Mutating a minibinder against a cyanobacterial DUF2808 protein

The starting design is a 64-residue minibinder whose third strand lies along its target, a DUF2808 domain-containing protein from Cyanophyceae. All structures and binding effects here are computed, not measured.

Target sequence: MKIPFLPLKQTESLSKLALMAILAFDASVSLAGQFPDGSIFFERSPTLVNFSATFQSVRTWGVKYYLTIALPPSLGAPLGKVTIQQQPNIQTIAFLGDQTFAFLGDRNQRGEKLTLKSTTFNPNTQTITVIFDPPVPPGNTVSIGLKPVRNPDYGGVYQFGITAYPPGENSPGLYLGVGRLAIYEAGDRW

Starting design: DYYYYEDGNERYVPFYDEDGNPFIIDLEDLDDIPKDRDYYLYDEDGDNPTRYSYDELIRLLRRL

Predicted starting complex, target first:
């Protein structure tokens, strides 16, 4: 049987959701990006630039999903953690969480590989959690590579909620929006 | 000769599992290839699959 080789297609994903802004308590009195209780917040939103798969056919092994986050120079705090949560769908996608990786830049112009303190996948919440150590400074672009066990069995649009956090256990996150992944039904299988 | 697909800095080689599902191998990331299965490669007509064990596959890929 001959299965056609499909080139990667970059799908533009736009986040139109208004970011949940904490009502502006200007923390400039103590520290930029810090509340009076010491928890840390982003002064500007990171941006979800891209979310795509290397291959989009159903039941395909060896696929990676890449997301890219831009950290503006005015971010006000470094990036400490990212969560990627699969939204409800007819099928869930399982991930090899310990094989999650990250690097500066994007797929076409990769920079330094990032050291990750923790990469986990919780199948009960369908959430991948990535913790950076050291946290990633403002002004960088960060890409995260996710490794599904396999592409799902059914075609459709799979959606992933992306949230970025500054360092600190109690620091509030910012929801960046939804990464969307189109998965296509395979052709004839013989 | 084997075909591969380039995308950015990544080189991919398509193989197939025993059910004919694609198994895409990243030539830059051979450490994560499952060891518990066979891999199939079809000729250009799709009629004559060549079966590779994990060890045979790795030897083949390291020549690329």
């Amino acid at each position: 049987m001959k299965i056609p080789f499909l080139p990667l297609k970059q799908t533009e994903s736009l986040s139109k959701l208004a970011l949940m802004a904490i009502l502006a308590f200007d923390a400039s009195v103590s520290l930029a990006g810090q509340f009076p209780d010491g928890s840390i917040f982003f002064e500007r939103s990171p941006t979800l630039v891209n979310f795509s798969a290397t291959f989009q056919s159903v039941r395909t092994w060896g696929v990676k999903y890449y997301l890219t986050i831009a950290l503006p120079p005015s971010l006000g705090a470094p990036l400490g953690k990212v969560t990627i949560q699969q939204q409800p769908n007819i099928q869930t996608i399982a991930f090899l969480g310990d094989q999650t990786f990250a690097f500066l830049g994007d797929r076409n112009q990769r920079g330094e590989k990032l050291t990750l303190k923790s990469t986990t996948f919780n199948p009960n919440t369908q959430t991948i959690t990535v913790i950076f150590d050291p946290p990633v400074p403002p002004g960088n672009t960060v890409s995260i590579g996710l490794k599904p066990v396999r592409n799902p069995d059914y075609g459709g649009v799979y959606q992933f909620g992306i949230t970025a956090y500054p360092p600190g256990e109690n620091s509030p996150g910012l929801y960046l929006g939804v990464g969307r992944l189109a998965i296509y039904e395979a052709g004839d299988r013989w | 000769d084997y075909y591969y697909y380039e995308d950015g800095n990544e080189r991919y080689v398509p193989f197939y599992d025993e059910d004919g599902n694609p198994f895409i191998i990243d030539l830059e990331d051979l450490d994560d290839i499952p060891k518990d299965r066979d891999y199939y490669l079809y000729d250009e007509d799709g009629d004559n699959p060549t079966r590779y064990s994990y060890d045979e596959l790795i030897r083949l890929l390291r020549r690329l």

Residues named here with numbers above 50 belong to the target, and the rest to the binder. Pro22 and Ile24 form backbone hydrogen bonds with target Trp61, while Phe23 rests against it. Tyr12 touches Thr54 and Phe55. Asp7, Glu10, Asp26, Asp29 and Asp32 form salt bridges to a basic patch comprising Lys64, Arg107, Arg110 and Lys147. Each step makes one mutation in the current lead, the best design so far.

1. Problem: In strand 3, Phe23 lies against target Trp61. What does mutating phenylalanine 23 to tryptophan do? Solution: The design ranks better and becomes the current lead. The binder shifts, and Trp23 touches both Trp61 and Gly62. The larger ring probably covers this surface more fully.

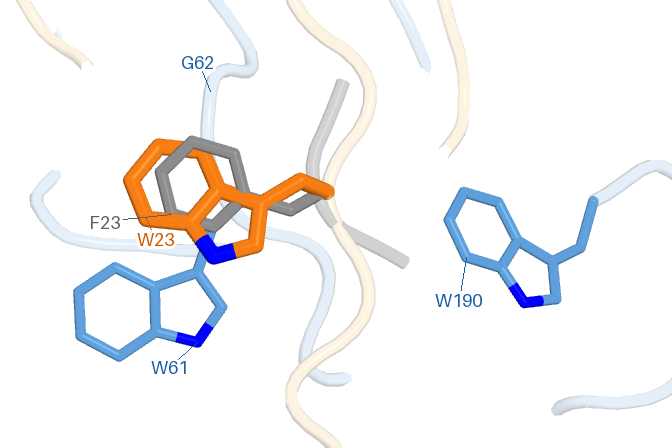
Phenylalanine 23 to tryptophan near Trp61, Gly62 and Trp190, with the old side chain gray, the new one orange and target residues blue. The close-ups each come from a single predicted structure, whose polar contacts are dashed; the discussion ignores those that don't recur across predictions.

2. Problem: Trp23 spans target Trp61 and Gly62. How does tryptophan 23 to tyrosine fare? Solution: It ranks far worse, so tryptophan stays. Tyr23 reaches only Trp61, and Asp29 loses its salt bridge to Lys64. A single ring seems too small here, even with a hydroxyl.

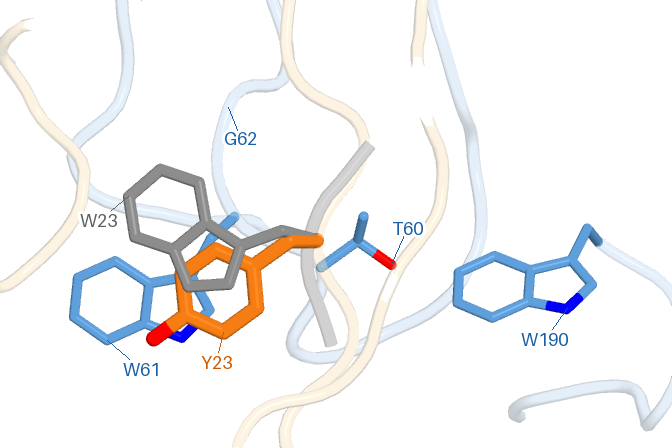
Tryptophan 23 to tyrosine, with target Thr60, Trp61, Gly62 and Trp190.

3. Problem: Loop residue Asp32 forms a salt bridge with target Lys147. What follows from aspartate 32 to threonine? Solution: The mutation is predicted to diminish binding and is dropped. Neutral Thr32 only grazes Gln99, so the lost charge pairing is the likely cost.

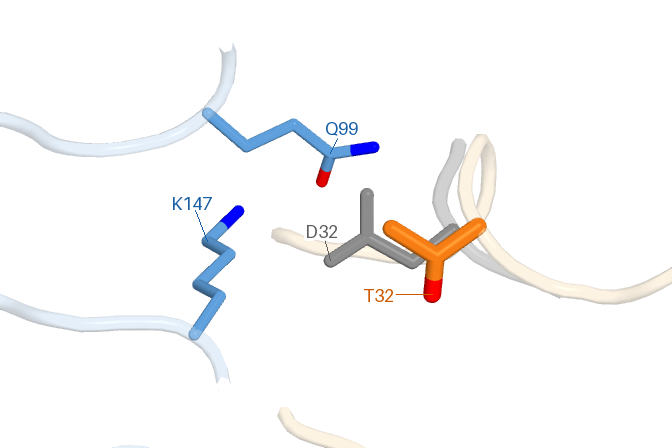
Aspartate 32 to threonine, with target Gln99 and Lys147.

4. Problem: Phe15, in strand 2, just brushes target Trp190. What happens with phenylalanine 15 to tyrosine? Solution: It underperforms badly in silico and is discarded. Tyr15 makes no lasting target contact, and the binder shifts. Losing so faint a contact explains little; perhaps the hydroxyl disturbs the binder's own packing.

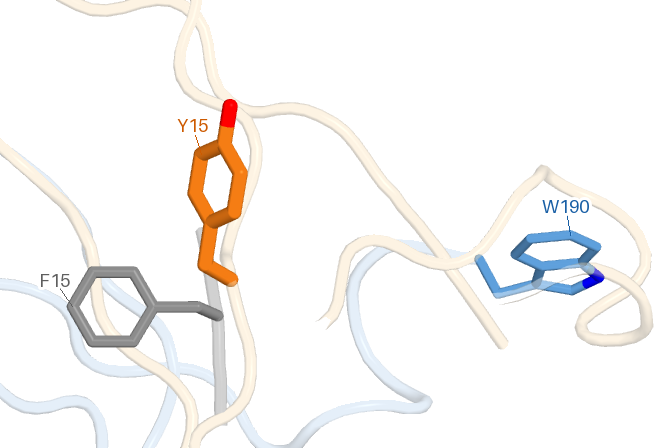
Phenylalanine 15 to tyrosine, with target Trp190.

5. Problem: Asn21, in strand 3, leans on target Trp61. How does asparagine 21 to leucine compare? Solution: The design ranks far worse, and asparagine remains. Leu21 still touches Trp61, while Asp26 stops packing against Lys64. These contacts leave the size of the drop unexplained, though asparagine may suit the local backbone shape.

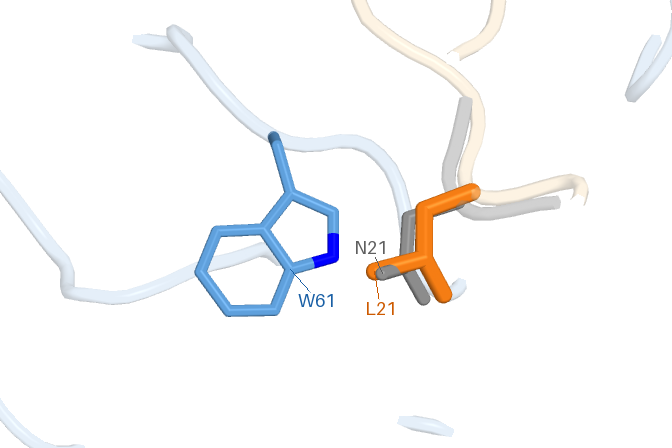
Asparagine 21 to leucine, with target Trp61.

6. Problem: Ile25, in strand 3, scarcely reaches target Gly62. What comes of isoleucine 25 to threonine? Solution: It ranks about the same, and the current lead stands. Thr25 has no consistent target contact. Glu10 lets go of Tyr66 and Arg107, while Tyr12 gains a hydrogen bond to Arg107. Position 25 appears to contribute little directly.

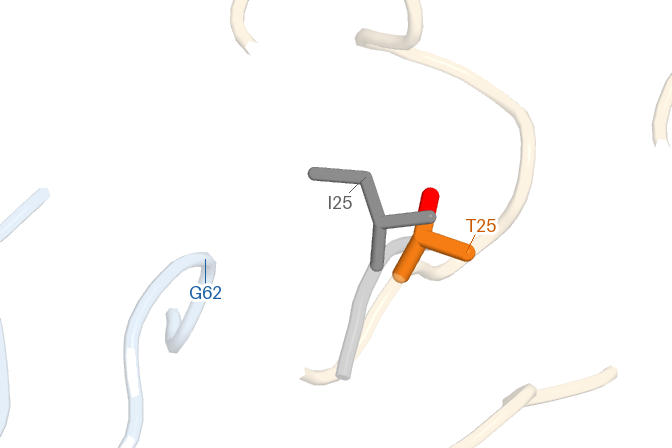
Isoleucine 25 to threonine, with target Gly62.

7. Problem: Loop residue Asp29 pairs with both Lys64 and Lys147 of the target. What is the effect of aspartate 29 to glycine? Solution: The variant underperforms in silico and is set aside. Gly29 loses both salt bridges. Glu28 picks up Lys64, but apparently cannot replace an acid positioned between two lysines.

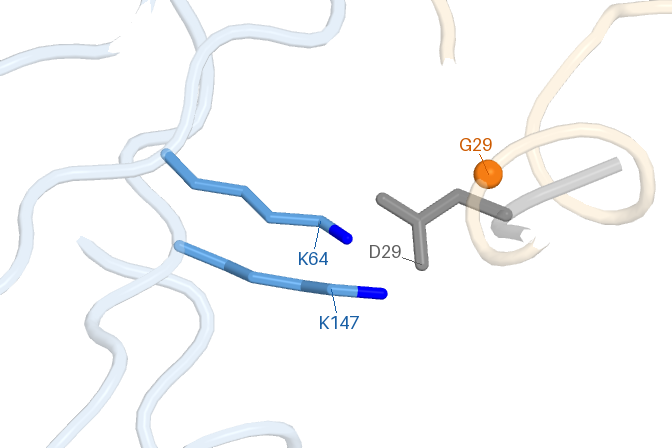
Aspartate 29 to glycine, with target Lys64 and Lys147.

8. Problem: Pro22, in strand 3, bonds to the backbone of target Trp61 and touches Trp190. What does proline 22 to leucine bring? Solution: It is predicted to boost binding and joins the current lead. Leu22 keeps both contacts and adds Thr60. Elsewhere, Tyr42 meets Trp190 and the Gly46 backbone hydrogen-bonds to Arg189. Longer reach, or freedom from proline's rigid ring, may be responsible.

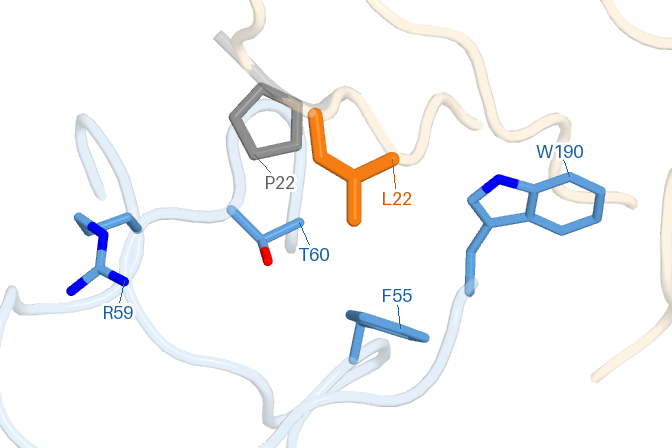
Proline 22 to leucine, with target Phe55, Arg59, Thr60 and Trp190.

9. Problem: With Leu22 beside it, Trp23 rests on target Trp61. How does tryptophan 23 to phenylalanine fare in this setting? Solution: It ranks far worse, so Trp23 is retained. Phe23 still touches Trp61, but Tyr42 leaves Trp190 as Tyr5 and Ile24 reach it. Both single-ring residues now trail tryptophan, suggesting that ring area matters.

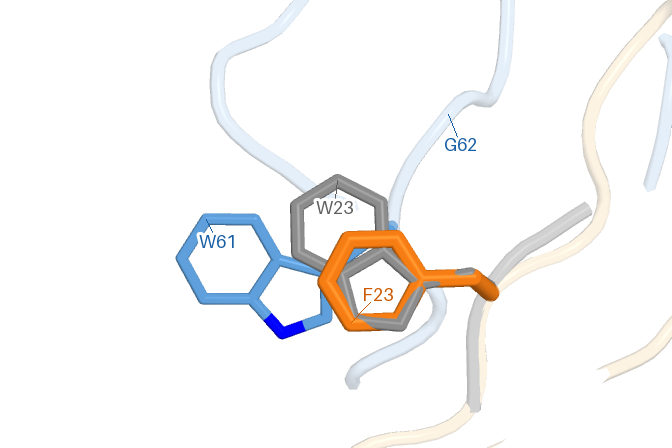
Tryptophan 23 to phenylalanine, with target Trp61 and Gly62.

10. Problem: Loop residue Tyr42 sits against target Trp190. What results from tyrosine 42 to tryptophan? Solution: Binding is predicted to diminish, and tyrosine stays. Trp42 holds no stable target contact, and the bond from Gly46 to Arg189 disappears. The bulkier ring may not fit this spot.

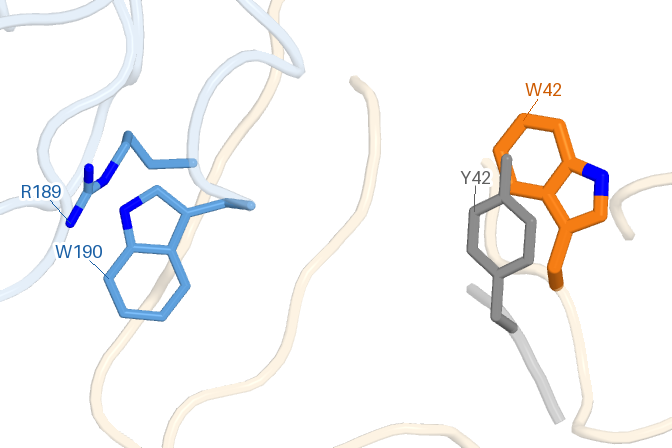
Tyrosine 42 to tryptophan, with target Arg189 and Trp190.

11. Problem: Ile24, in strand 3, nestles against target Phe55 and Thr60 and bonds to the Trp61 backbone. What about isoleucine 24 to glutamate? Solution: This mutation ranks far worse and is rejected. Glu24 keeps those contacts, though Gly46 releases Arg189. Placing a charge against a largely nonpolar surface, with no salt bridge to offset it, is probably costly.

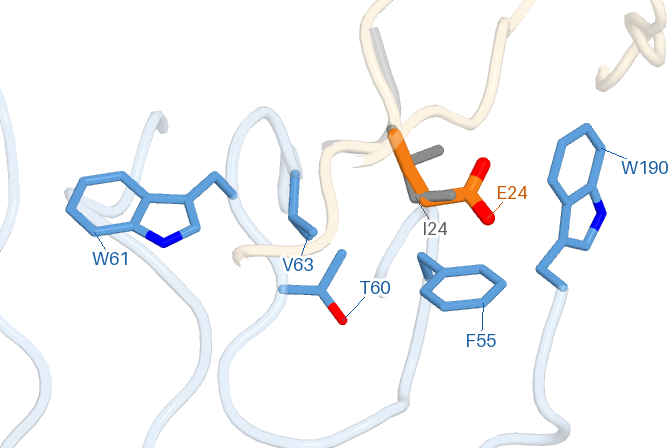
Isoleucine 24 to glutamate, with target Phe55, Thr60, Trp61, Val63 and Trp190.

12. Problem: Ile24 still covers target Phe55 and Thr60. How does isoleucine 24 to alanine perform? Solution: It underperforms in silico, leaving isoleucine in place. Ala24 keeps Phe55 and the backbone bond but misses Thr60, and Leu22 and Tyr42 lose Trp190. The position seems to need bulk as well as nonpolar character.

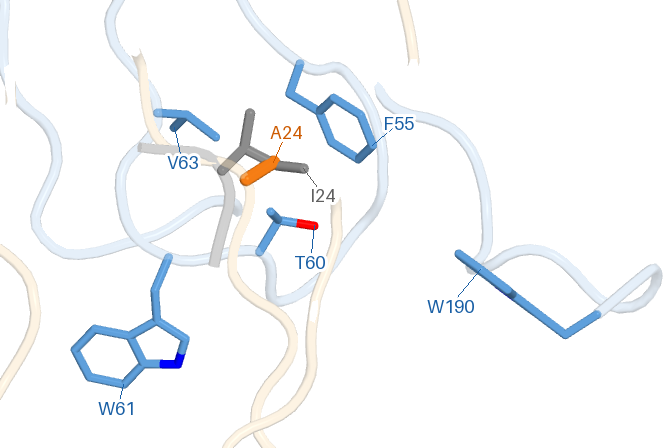
Isoleucine 24 to alanine, with target Phe55, Thr60, Trp61, Val63 and Trp190.

13. Problem: Leu22 contacts target Thr60 and Trp190 and bonds to the Trp61 backbone. What does leucine 22 to glutamate do? Solution: Predicted binding is essentially unchanged, and leucine is kept. Glu22 preserves the backbone bond and trades the Thr60 and Trp190 contacts for packing and a salt bridge with Arg189. The exchange appears to be roughly even.

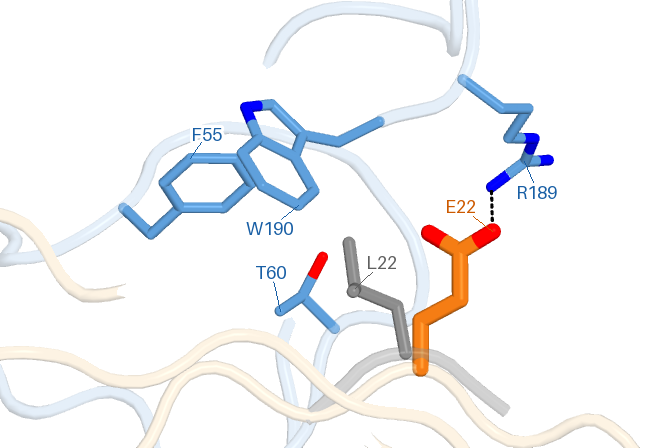
Leucine 22 to glutamate, with target Phe55, Thr60, Arg189 and Trp190.

14. Problem: Tyr12, in strand 2, touches target Thr54. Where does tyrosine 12 to histidine leave the design? Solution: It outperforms the current lead in silico and replaces it. His12 keeps the Thr54 contact, and Asp29 now packs against Lys64. The contacts offer no clear explanation, although a smaller polar ring may fit more easily.

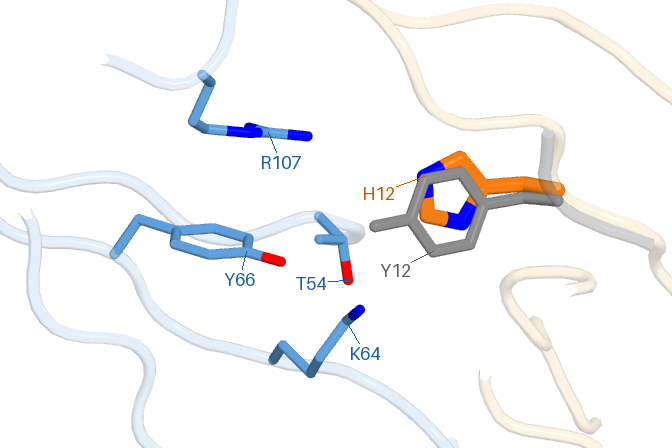
Tyrosine 12 to histidine, with target Thr54, Lys64, Tyr66 and Arg107.

15. Problem: Loop residue Tyr3 lies on target Trp190. What follows from tyrosine 3 to arginine? Solution: The mutation is predicted to diminish binding sharply and is not adopted. Arg3 only skims Trp190, and Glu10 stops packing against Arg110. Aromatic packing is lost, and a positive charge probably suits this basic site poorly.

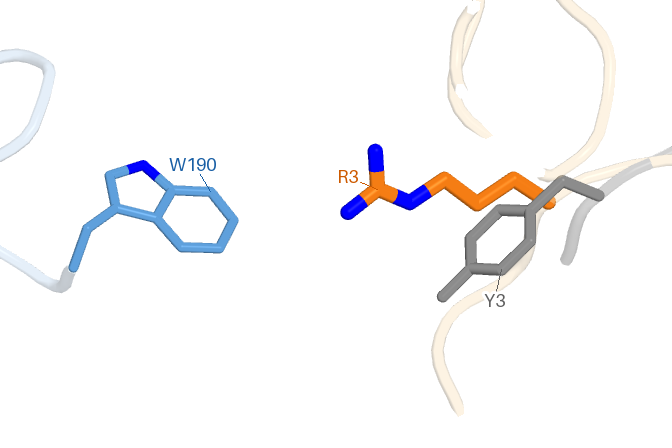
Tyrosine 3 to arginine, with target Trp190.

16. Problem: Asp26, in strand 3, forms a salt bridge with target Lys64. How does aspartate 26 to glutamate compare? Solution: It ranks far worse, so aspartate stays. Glu26 keeps the bridge and reaches Thr54 and Tyr66, but Glu10 loses its bonds to Lys64 and Tyr66, and Asn9 its hydrogen bond to Asn108. The longer acid seems to displace Glu10 from its partners.

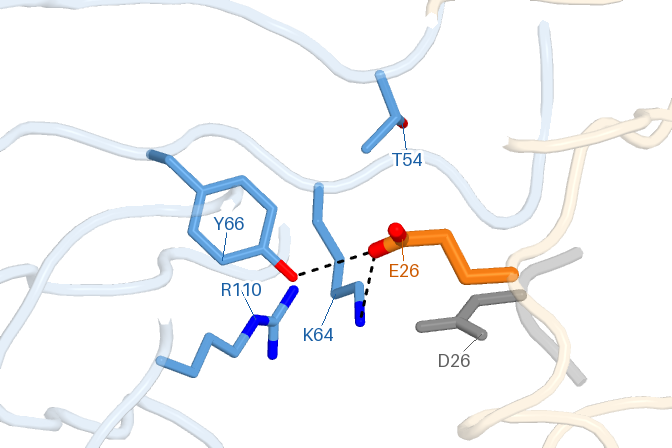
Aspartate 26 to glutamate, with target Thr54, Lys64, Tyr66 and Arg110.

The best design overall comes from step 14 and carries three mutations: phenylalanine 23 to tryptophan, proline 22 to leucine and tyrosine 12 to histidine. It ranks far better than the start, and its interface is predicted with confidence.

Final design: DYYYYEDGNERHVPFYDEDGNLWIIDLEDLDDIPKDRDYYLYDEDGDNPTRYSYDELIRLLRRL

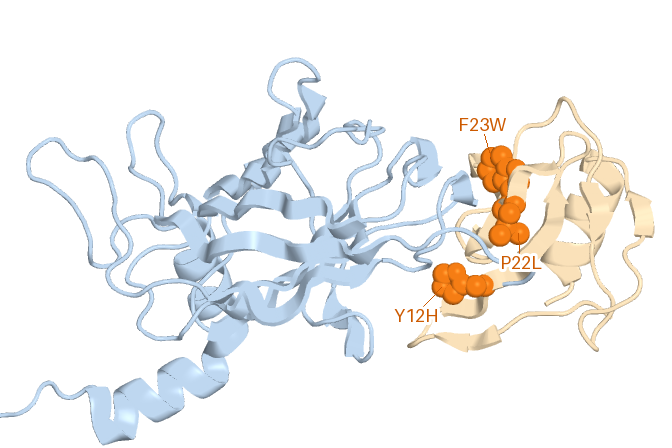
The final complex, with the target pale blue, the binder pale orange and the side chains that differ from the start as orange spheres.

The predictions favor a binder strand that pairs with the backbone of target Trp61 through positions 22 and 24. Along it, they prefer asparagine to leucine at 21, leucine or glutamate at 22, tryptophan at 23 over Trp61 and Gly62, and a bulky nonpolar residue at 24 against Phe55 and Thr60. They also favor tyrosines at 3 and 42 around target Trp190, histidine at 12 beside Thr54, and aspartates at 26, 29 and 32 facing Lys64 and Lys147, with room for Glu10 to reach its partners.

The changes to avoid, by these predictions, are a smaller ring at 23, a charged or tiny side chain at 24, arginine at 3, tyrosine at 15, tryptophan at 42, a longer acid at 26, and loss of the acid at 29 or 32.